# Side-chain changes in a minibinder against a Nostoc lectin-domain protein

The target is a bulb-type lectin domain-containing protein from an unclassified Nostoc.

Target sequence: MKLSKLSKILGLTTAFAISSQATLLIQQNKALADIDISILTSLKSVLYTGEYLFAATNQYLISPNGVYKAIQQSDGNFVLYAGSTPLWASNVLDTSVYYTLMQTDCNLVSYNYSGNAVWASNTGGLGSNCRLEVQDDGNLVIYRGDNVPVWSTNTNR

Starting binder sequence: SAAELIKQILIYMKQVVEKLQELVANRMKSLSKEELDDLLELVPAVMDELEQIVGKSDSEKAKRLAKKYKDLANEPVARMKEIAAQ

Folding the sequences together gives this model.
Amino acid sequence: MKLSKLSKILGLTTAFAISSQATLLIQQNKALADIDISILTSLKSVLYTGEYLFAATNQYLISPNGVYKAIQQSDGNFVLYAGSTPLWASNVLDTSVYYTLMQTDCNLVSYNYSGNAVWASNTGGLGSNCRLEVQDDGNLVIYRGDNVPVWSTNTNR
Amino acid sequence: SAAELIKQILIYMKQVVEKLQELVANRMKSLSKEELDDLLELVPAVMDELEQIVGKSDSEKAKRLAKKYKDLANEPVARMKEIAAQ
Repeated sequence: MKLSKLSKILGLTTAFAISSQATLLIQQNKALADIDISILTSLKSVLYTGEYLFAATNQYLISPNGVYKAIQQSDGNFVLYAGSTPLWASNVLDTSVYYTLMQTDCNLVSYNYSGNAVWASNTGGLGSNCRLEVQDDGNLVIYRGDNVPVWSTNTNR
Repeated sequence: SAAELIKQILIYMKQVVEKLQELVANRMKSLSKEELDDLLELVPAVMDELEQIVGKSDSEKAKRLAKKYKDLANEPVARMKEIAAQ
């Protein structure tokens, strides 16, 4: 009842129902200590036009080889890592940063909760259907839809 | 299976948080007043119920994640209330 109404408003689907039988199933099954939660981690290497990286949940892109991670941290800093080693950062240390957005004008912009831009790649107007990629070579690149690079961190190995 | 049910609950809780973040980012432009009032009531209630269901399991990892997602919903709910009060 409440679950289905919430799902309808948010445009979500559910693969489960809440019932006394579902609750009993969980209570009676002790084999859950080793539940595989890997499905909950990001596997995205590309941020497409109109997509966000939210700071509060430390959202990130990860290279296909799993080595490089571009993460919007909750401290406001947008950072490219190799493992634990930072390779590049926006150097924004403003906990009011809400998200970084790949905009339709091809600008990559970090906004605060007030809607003000606090960092940008400054690539507005340089293309359409742009995307941000974390690559296996360690570079973080904005490409136009026609695959022309317009910005990078120059961190390729 | 119980493991699969827990995984689907956690996925749903994460999706709720992400949808709320998007609504706040878009200043709730796609949301009617009635839908907003319903969300403000339903989100805390459903997230608490889902956490309680996951909490009946023996999985410490699942319990930590359910608590995490429930807690992460608090900030966008507070922001929705602030935006609505303007």

All structures and effects on binding described here are computed estimates, and none has been measured.

## 1. A25I

Consider A25I, in the binder's first helix, where the alanine rests against the target's aromatic residues Y52, F54 and Y99. Relative to the starting binder, which serves as the first reference, predicted affinity is essentially unchanged.

The isoleucine keeps these neighbors and also reaches target Y98, while binder E18 gains a hydrogen bond to target T57. The aromatic patch appears to accept a larger nonpolar group without rewarding it. The change is not retained.

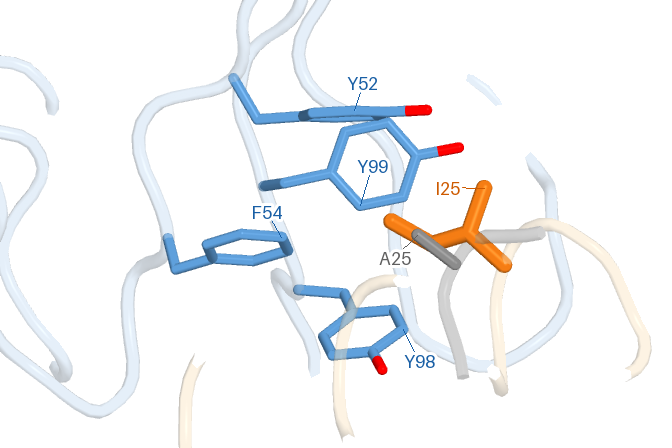
A25I is shown with target Y52, F54, Y98 and Y99, with the old side chain in gray, the new one in orange and target residues in blue. Throughout, dashed lines are the polar contacts of just the one model drawn; a bond that most other predictions lack is treated as absent in the text.

## 2. Q8L/Y12F

Both changes lie in the first helix. Binder Q8 touches target A15, and binder Y12 sits among target L3, L12, T14 and F16 while hydrogen bonding to S7. Q8L/Y12F makes little difference to predicted binding.

The leucine adds contact with target F16. The phenylalanine keeps the nonpolar contacts and adds target L6, but has no hydroxyl for the bond to S7. Extra packing may offset the lost bond, although the individual effects cannot be separated. The reference stays the same.

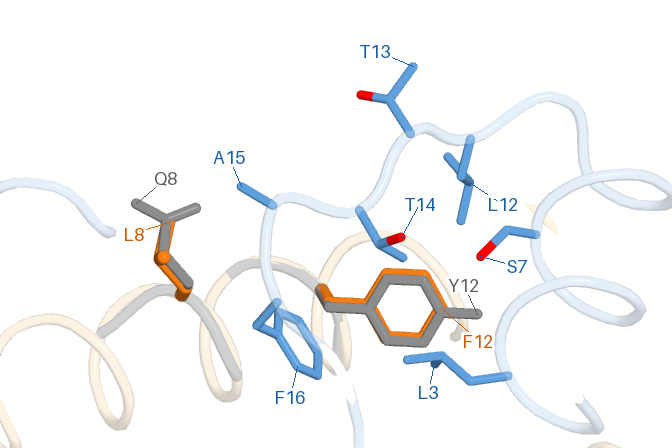
Q8L/Y12F is shown with target L3, S7, L12, T13, T14, A15 and F16.

## 3. A45D

A45D places a negative charge in the binder's second helix, where the alanine only grazes target K2. The net prediction is that binding is unaffected.

The aspartate forms a salt bridge with K2. Such a pair at the margin of an interface often yields little, probably because both charges are already well solvated by water. The reference keeps its alanine.

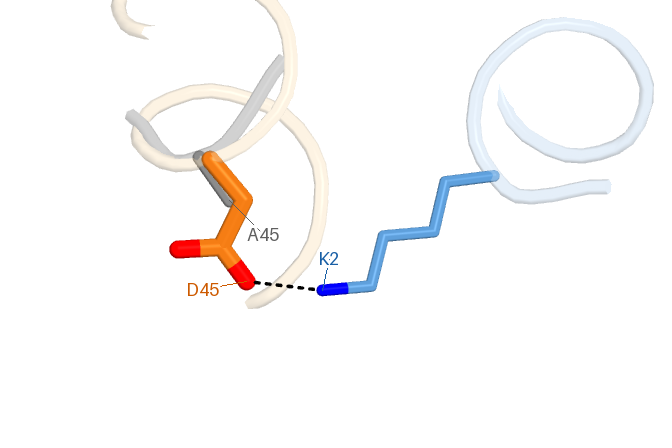
A45D is shown with target K2.

## 4. I6V/I11V

This design shortens two isoleucines in the first helix. Binder I6 contacts target I26 and I35, and binder I11 contacts target I39 and L40. Predicted affinity rises relative to the reference.

The valines touch the same target residues, so the contacts do not explain the gain. Slightly smaller nonpolar groups may let the helix settle more comfortably against these aliphatic side chains, but neither change is tested alone. I6V/I11V becomes the reference.

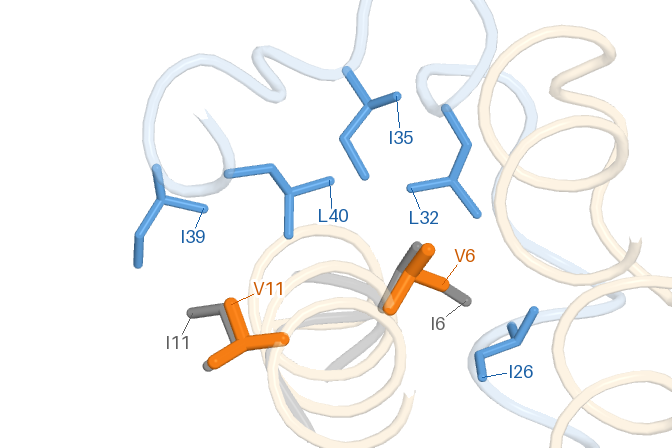
I6V/I11V is shown with target I26, L32, I35, I39 and L40.

## 5. Q21E/A25I

Binder Q21, in the first helix, lies against target F54 and makes a backbone hydrogen bond to Y98. One turn along, binder A25 meets target Y52, F54 and Y99. Q21E/A25I makes predicted binding weaker.

Both new side chains touch Y98 and the backbone bond survives, but binder E22 loses target Y52 and F54, and binder E75 loses target Y113. Because A25I alone is neutral on the starting binder, suspicion falls on placing a carboxylate against aromatic rings, though the combination could also be responsible. Neither change is kept.

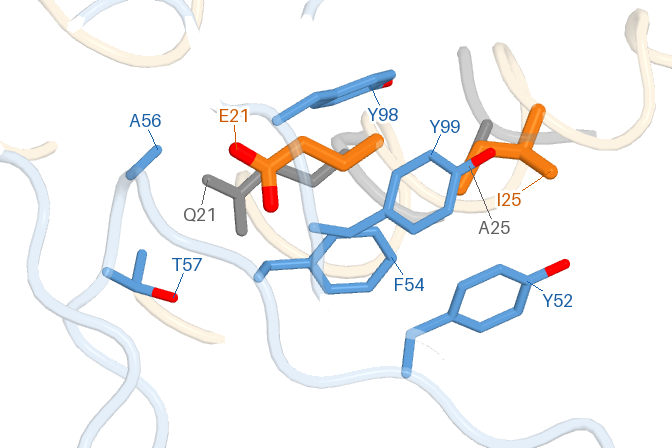
Q21E/A25I is shown with target Y52, F54, A56, T57, Y98 and Y99.

## 6. A25K

A25K puts a long, positively charged side chain where the binder's alanine faces target Y52, F54 and Y99. The result is much poorer predicted binding.

The lysine retains Y52 and Y99 but not F54. Binder E22 again loses Y52 and F54, and binder K61 loses target I37. Since isoleucine is tolerated here, the lysine's charge or length is a likelier cause than added bulk alone. The reference is unchanged.

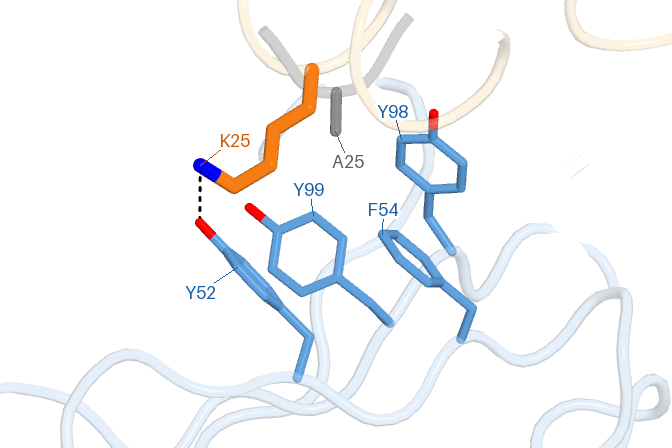
A25K is shown with target Y52, F54, Y98 and Y99.

## 7. A25N/I53E

Consider two polar replacements, one for binder A25 at the aromatic patch and one for binder I53, which contacts target I18 from the second helix. Predicted affinity falls far below that of the reference.

The model finds no reliable placement for this binder, so new contacts cannot be assigned. Each change puts a group that favors water against a largely nonpolar surface, and either or both could account for the loss. The pair is discarded.

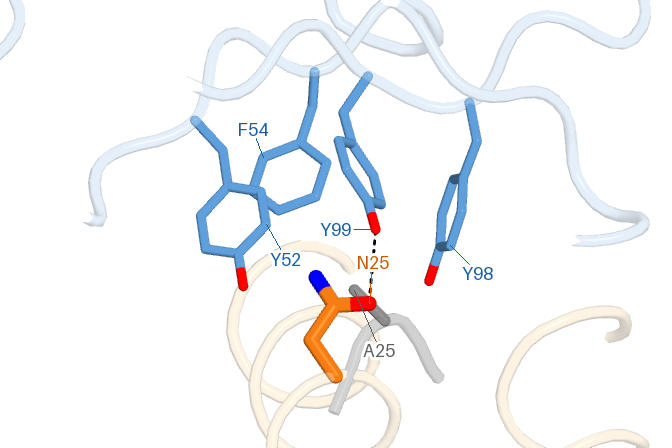
A25N is shown with target Y52, F54, Y98 and Y99.

## 8. K14I/Q21I

In the first helix, binder K14 hydrogen bonds to the backbone of target L40, while binder Q21 contacts target F54 and bonds through its backbone to Y98. K14I/Q21I makes predicted binding much weaker.

The binding geometry becomes uncertain. An isoleucine side chain cannot replace the lysine's hydrogen bond, and its branch close to the backbone may fit poorly at position 21. The two possibilities are not distinguished, and the reference stands.

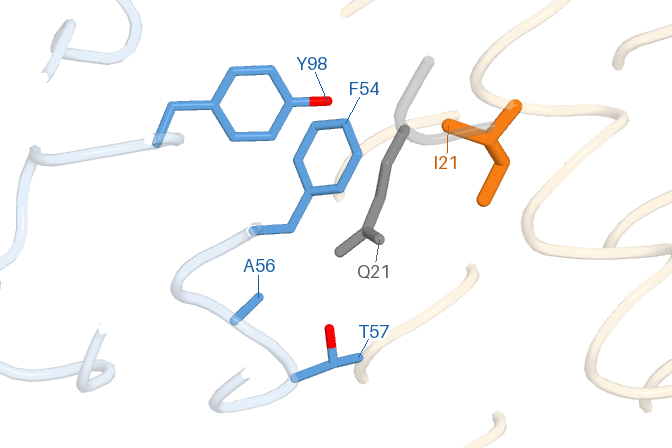
Q21I is shown with target F54, A56, T57 and Y98, with the variant superimposed on the reference pose.

## 9. Q21T/E49T

This design introduces threonine at binder Q21, beside target F54 and Y98, and at binder E49, which touches target I18 from the second helix. The predicted outcome is a large loss of binding.

Again, no dependable complex emerges. Threonine is shorter than either original residue and, like isoleucine, branches at the beta carbon, which tends to disfavor helices. Lost reach or helix stability at either site could contribute. Neither change is carried forward.

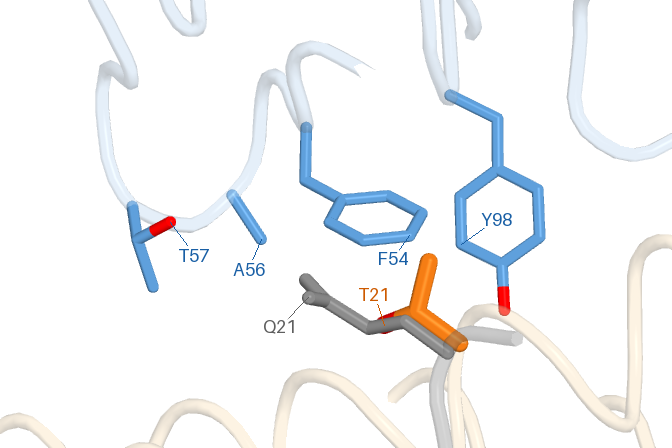
Q21T is shown with target F54, A56, T57 and Y98.

## 10. S59E

Binder S59, in the loop between the second and third helices, touches target L32 and hydrogen bonds to its backbone. With S59E, predicted affinity is lower than that of the reference.

The glutamate contacts target L32 and I35, but the hydrogen bond to L32 disappears. Binder D58 gains a backbone bond with target K30, while binder A2 loses L32. The serine hydroxyl probably anchors the loop in a way that a larger carboxylate beside nonpolar residues cannot. Serine is retained.

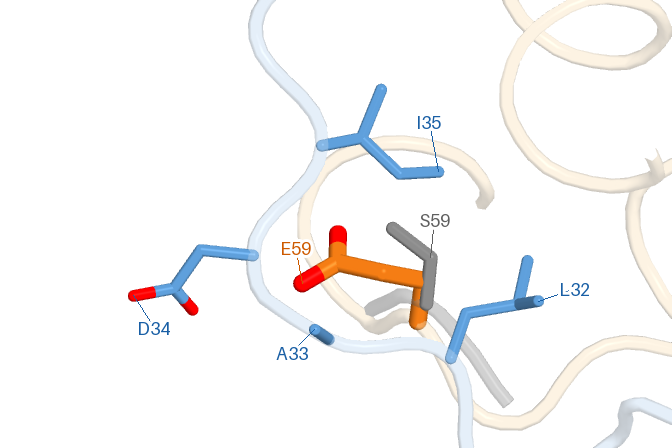
S59E is shown with target L32, A33, D34 and I35.

## 11. E22D

Binder E22 extends from the first helix to target Y52 and F54. Shortening it by one methylene group, with the charge preserved, makes predicted binding much weaker.

The aspartate has no persistent target partner. Farther away, binder V11 loses target I39 and binder K14 loses its bond to the L40 backbone, suggesting a shifted pose. The glutamate's length, and perhaps its greater helix propensity, seems to matter in a way that charge alone cannot replace. E22D is dropped.

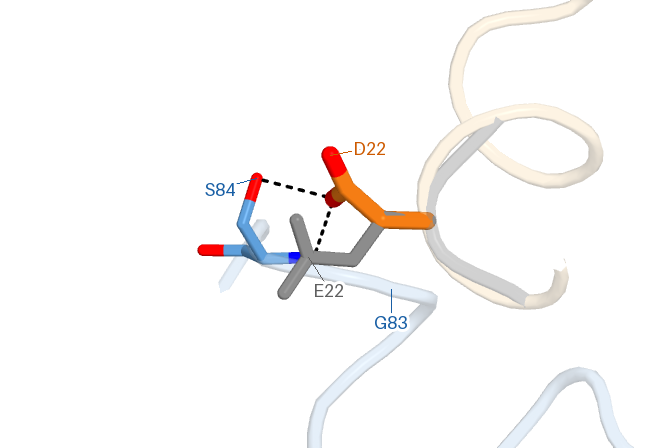
E22D is shown with target G83 and S84, with the reference binder superimposed on the variant's pose.

## 12. L10E

L10E replaces a leucine of the binder's first helix that contacts target L40 in the starting complex. The prediction is far poorer binding.

The model cannot place the variant with confidence. A charge in this nonpolar setting would probably be costly to bury, and it might also disturb the packing of the binder's own helices. The leucine stays.

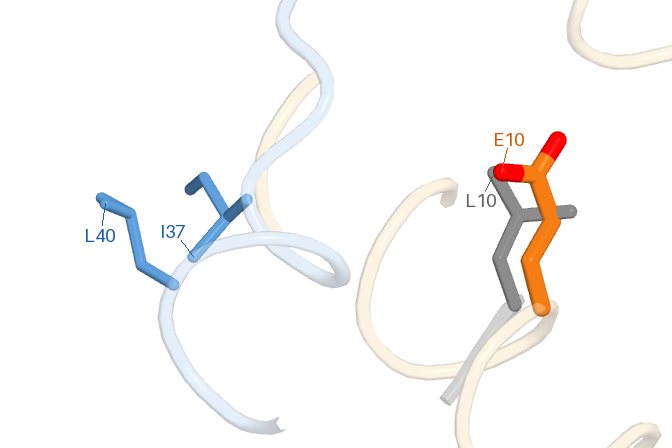
L10E is shown with target I37 and L40.

## 13. E22Y

Consider E22Y, which offers an aromatic ring to target Y52 and F54, the partners of the binder's glutamate. Predicted affinity remains about level with the reference.

The tyrosine contacts Y52 but not F54. Together with E22D, this suggests that position 22 needs enough reach to meet the aromatic patch and does not require a negative charge. With no clear gain, the reference keeps E22.

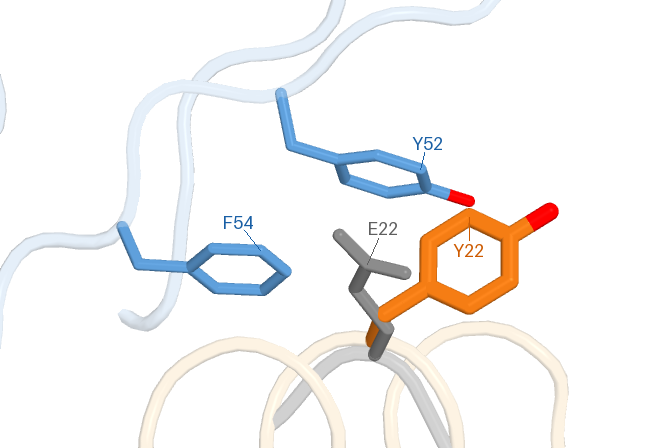
E22Y is shown with target Y52 and F54.

## 14. K7Y

Binder K7, in the first helix, lies along target I35 and I39. K7Y weakens predicted binding.

The tyrosine retains I39 but loses I35, and neighboring binder V6 gains contact with target L32. A flexible lysine chain may follow the surface of both isoleucines better than a rigid ring does. The change is not adopted.

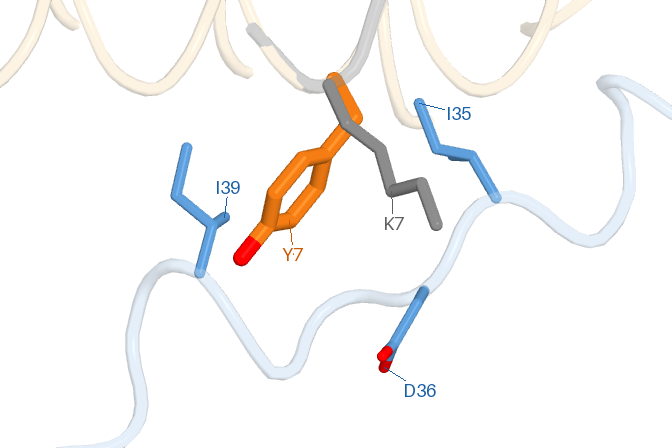
K7Y is shown with target I35, D36 and I39.

## 15. Q21L

Q21L changes only the binder glutamine that rests on target F54 and makes a backbone hydrogen bond to Y98. The net effect is improved predicted binding.

The leucine preserves both interactions and also packs against Y98. Binder E18 gains a hydrogen bond to target T57 and contact with Q59, although binder A25 loses F54. Leucine plausibly suits the site because it is nonpolar, favors helices and branches farther from the backbone than isoleucine or threonine. Those residues and glutamate appear here only alongside other changes, so the comparison is tentative. Q21L joins the reference.

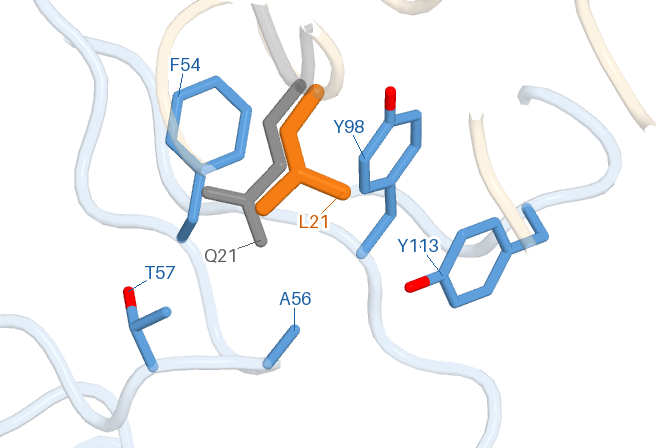
Q21L is shown with target F54, A56, T57, Y98 and Y113.

## Final design and requirements of the target

The best design carries I6V/I11V/Q21L. It has a confidently modelled interface and is predicted to bind far better than the starting binder.

Final binder sequence: SAAELVKQILVYMKQVVEKLLELVANRMKSLSKEELDDLLELVPAVMDELEQIVGKSDSEKAKRLAKKYKDLANEPVARMKEIAAQ

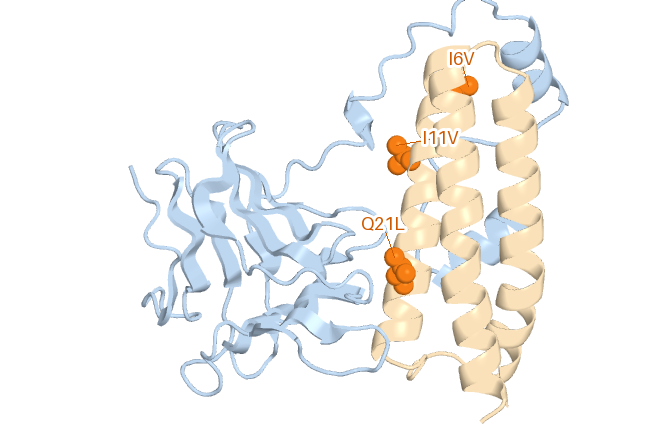
The final complex is shown with the target in pale blue, the binder in pale orange and the side chains that differ from the start as orange spheres.

The predictions favor a largely nonpolar interface led by the binder's first helix. Against target I26, I35, I39 and L40, they favor valines at binder positions 6 and 11, taken as a pair, with leucine at 10 and a flexible lysine at 7. Against the aromatic patch of target Y52, F54, Y98 and Y99, they favor leucine at binder position 21, a long side chain such as glutamate or tyrosine at 22, and alanine or isoleucine at 25.

Binder S59 is best kept for its modelled bond to the target backbone, and K14 may serve a similar role. In the second helix, binder L39, L42, V46, L50 and I53 cover nonpolar residues between target L3 and I18, though none is tested alone.

The predictions disfavor glutamate at binder positions 10 and 59, lysine at 25, aspartate at 22 and tyrosine at 7. Less certainly, they disfavor charged or beta-branched residues at 21. Additional contacts, including a salt bridge to target K2, do not by themselves raise predicted affinity.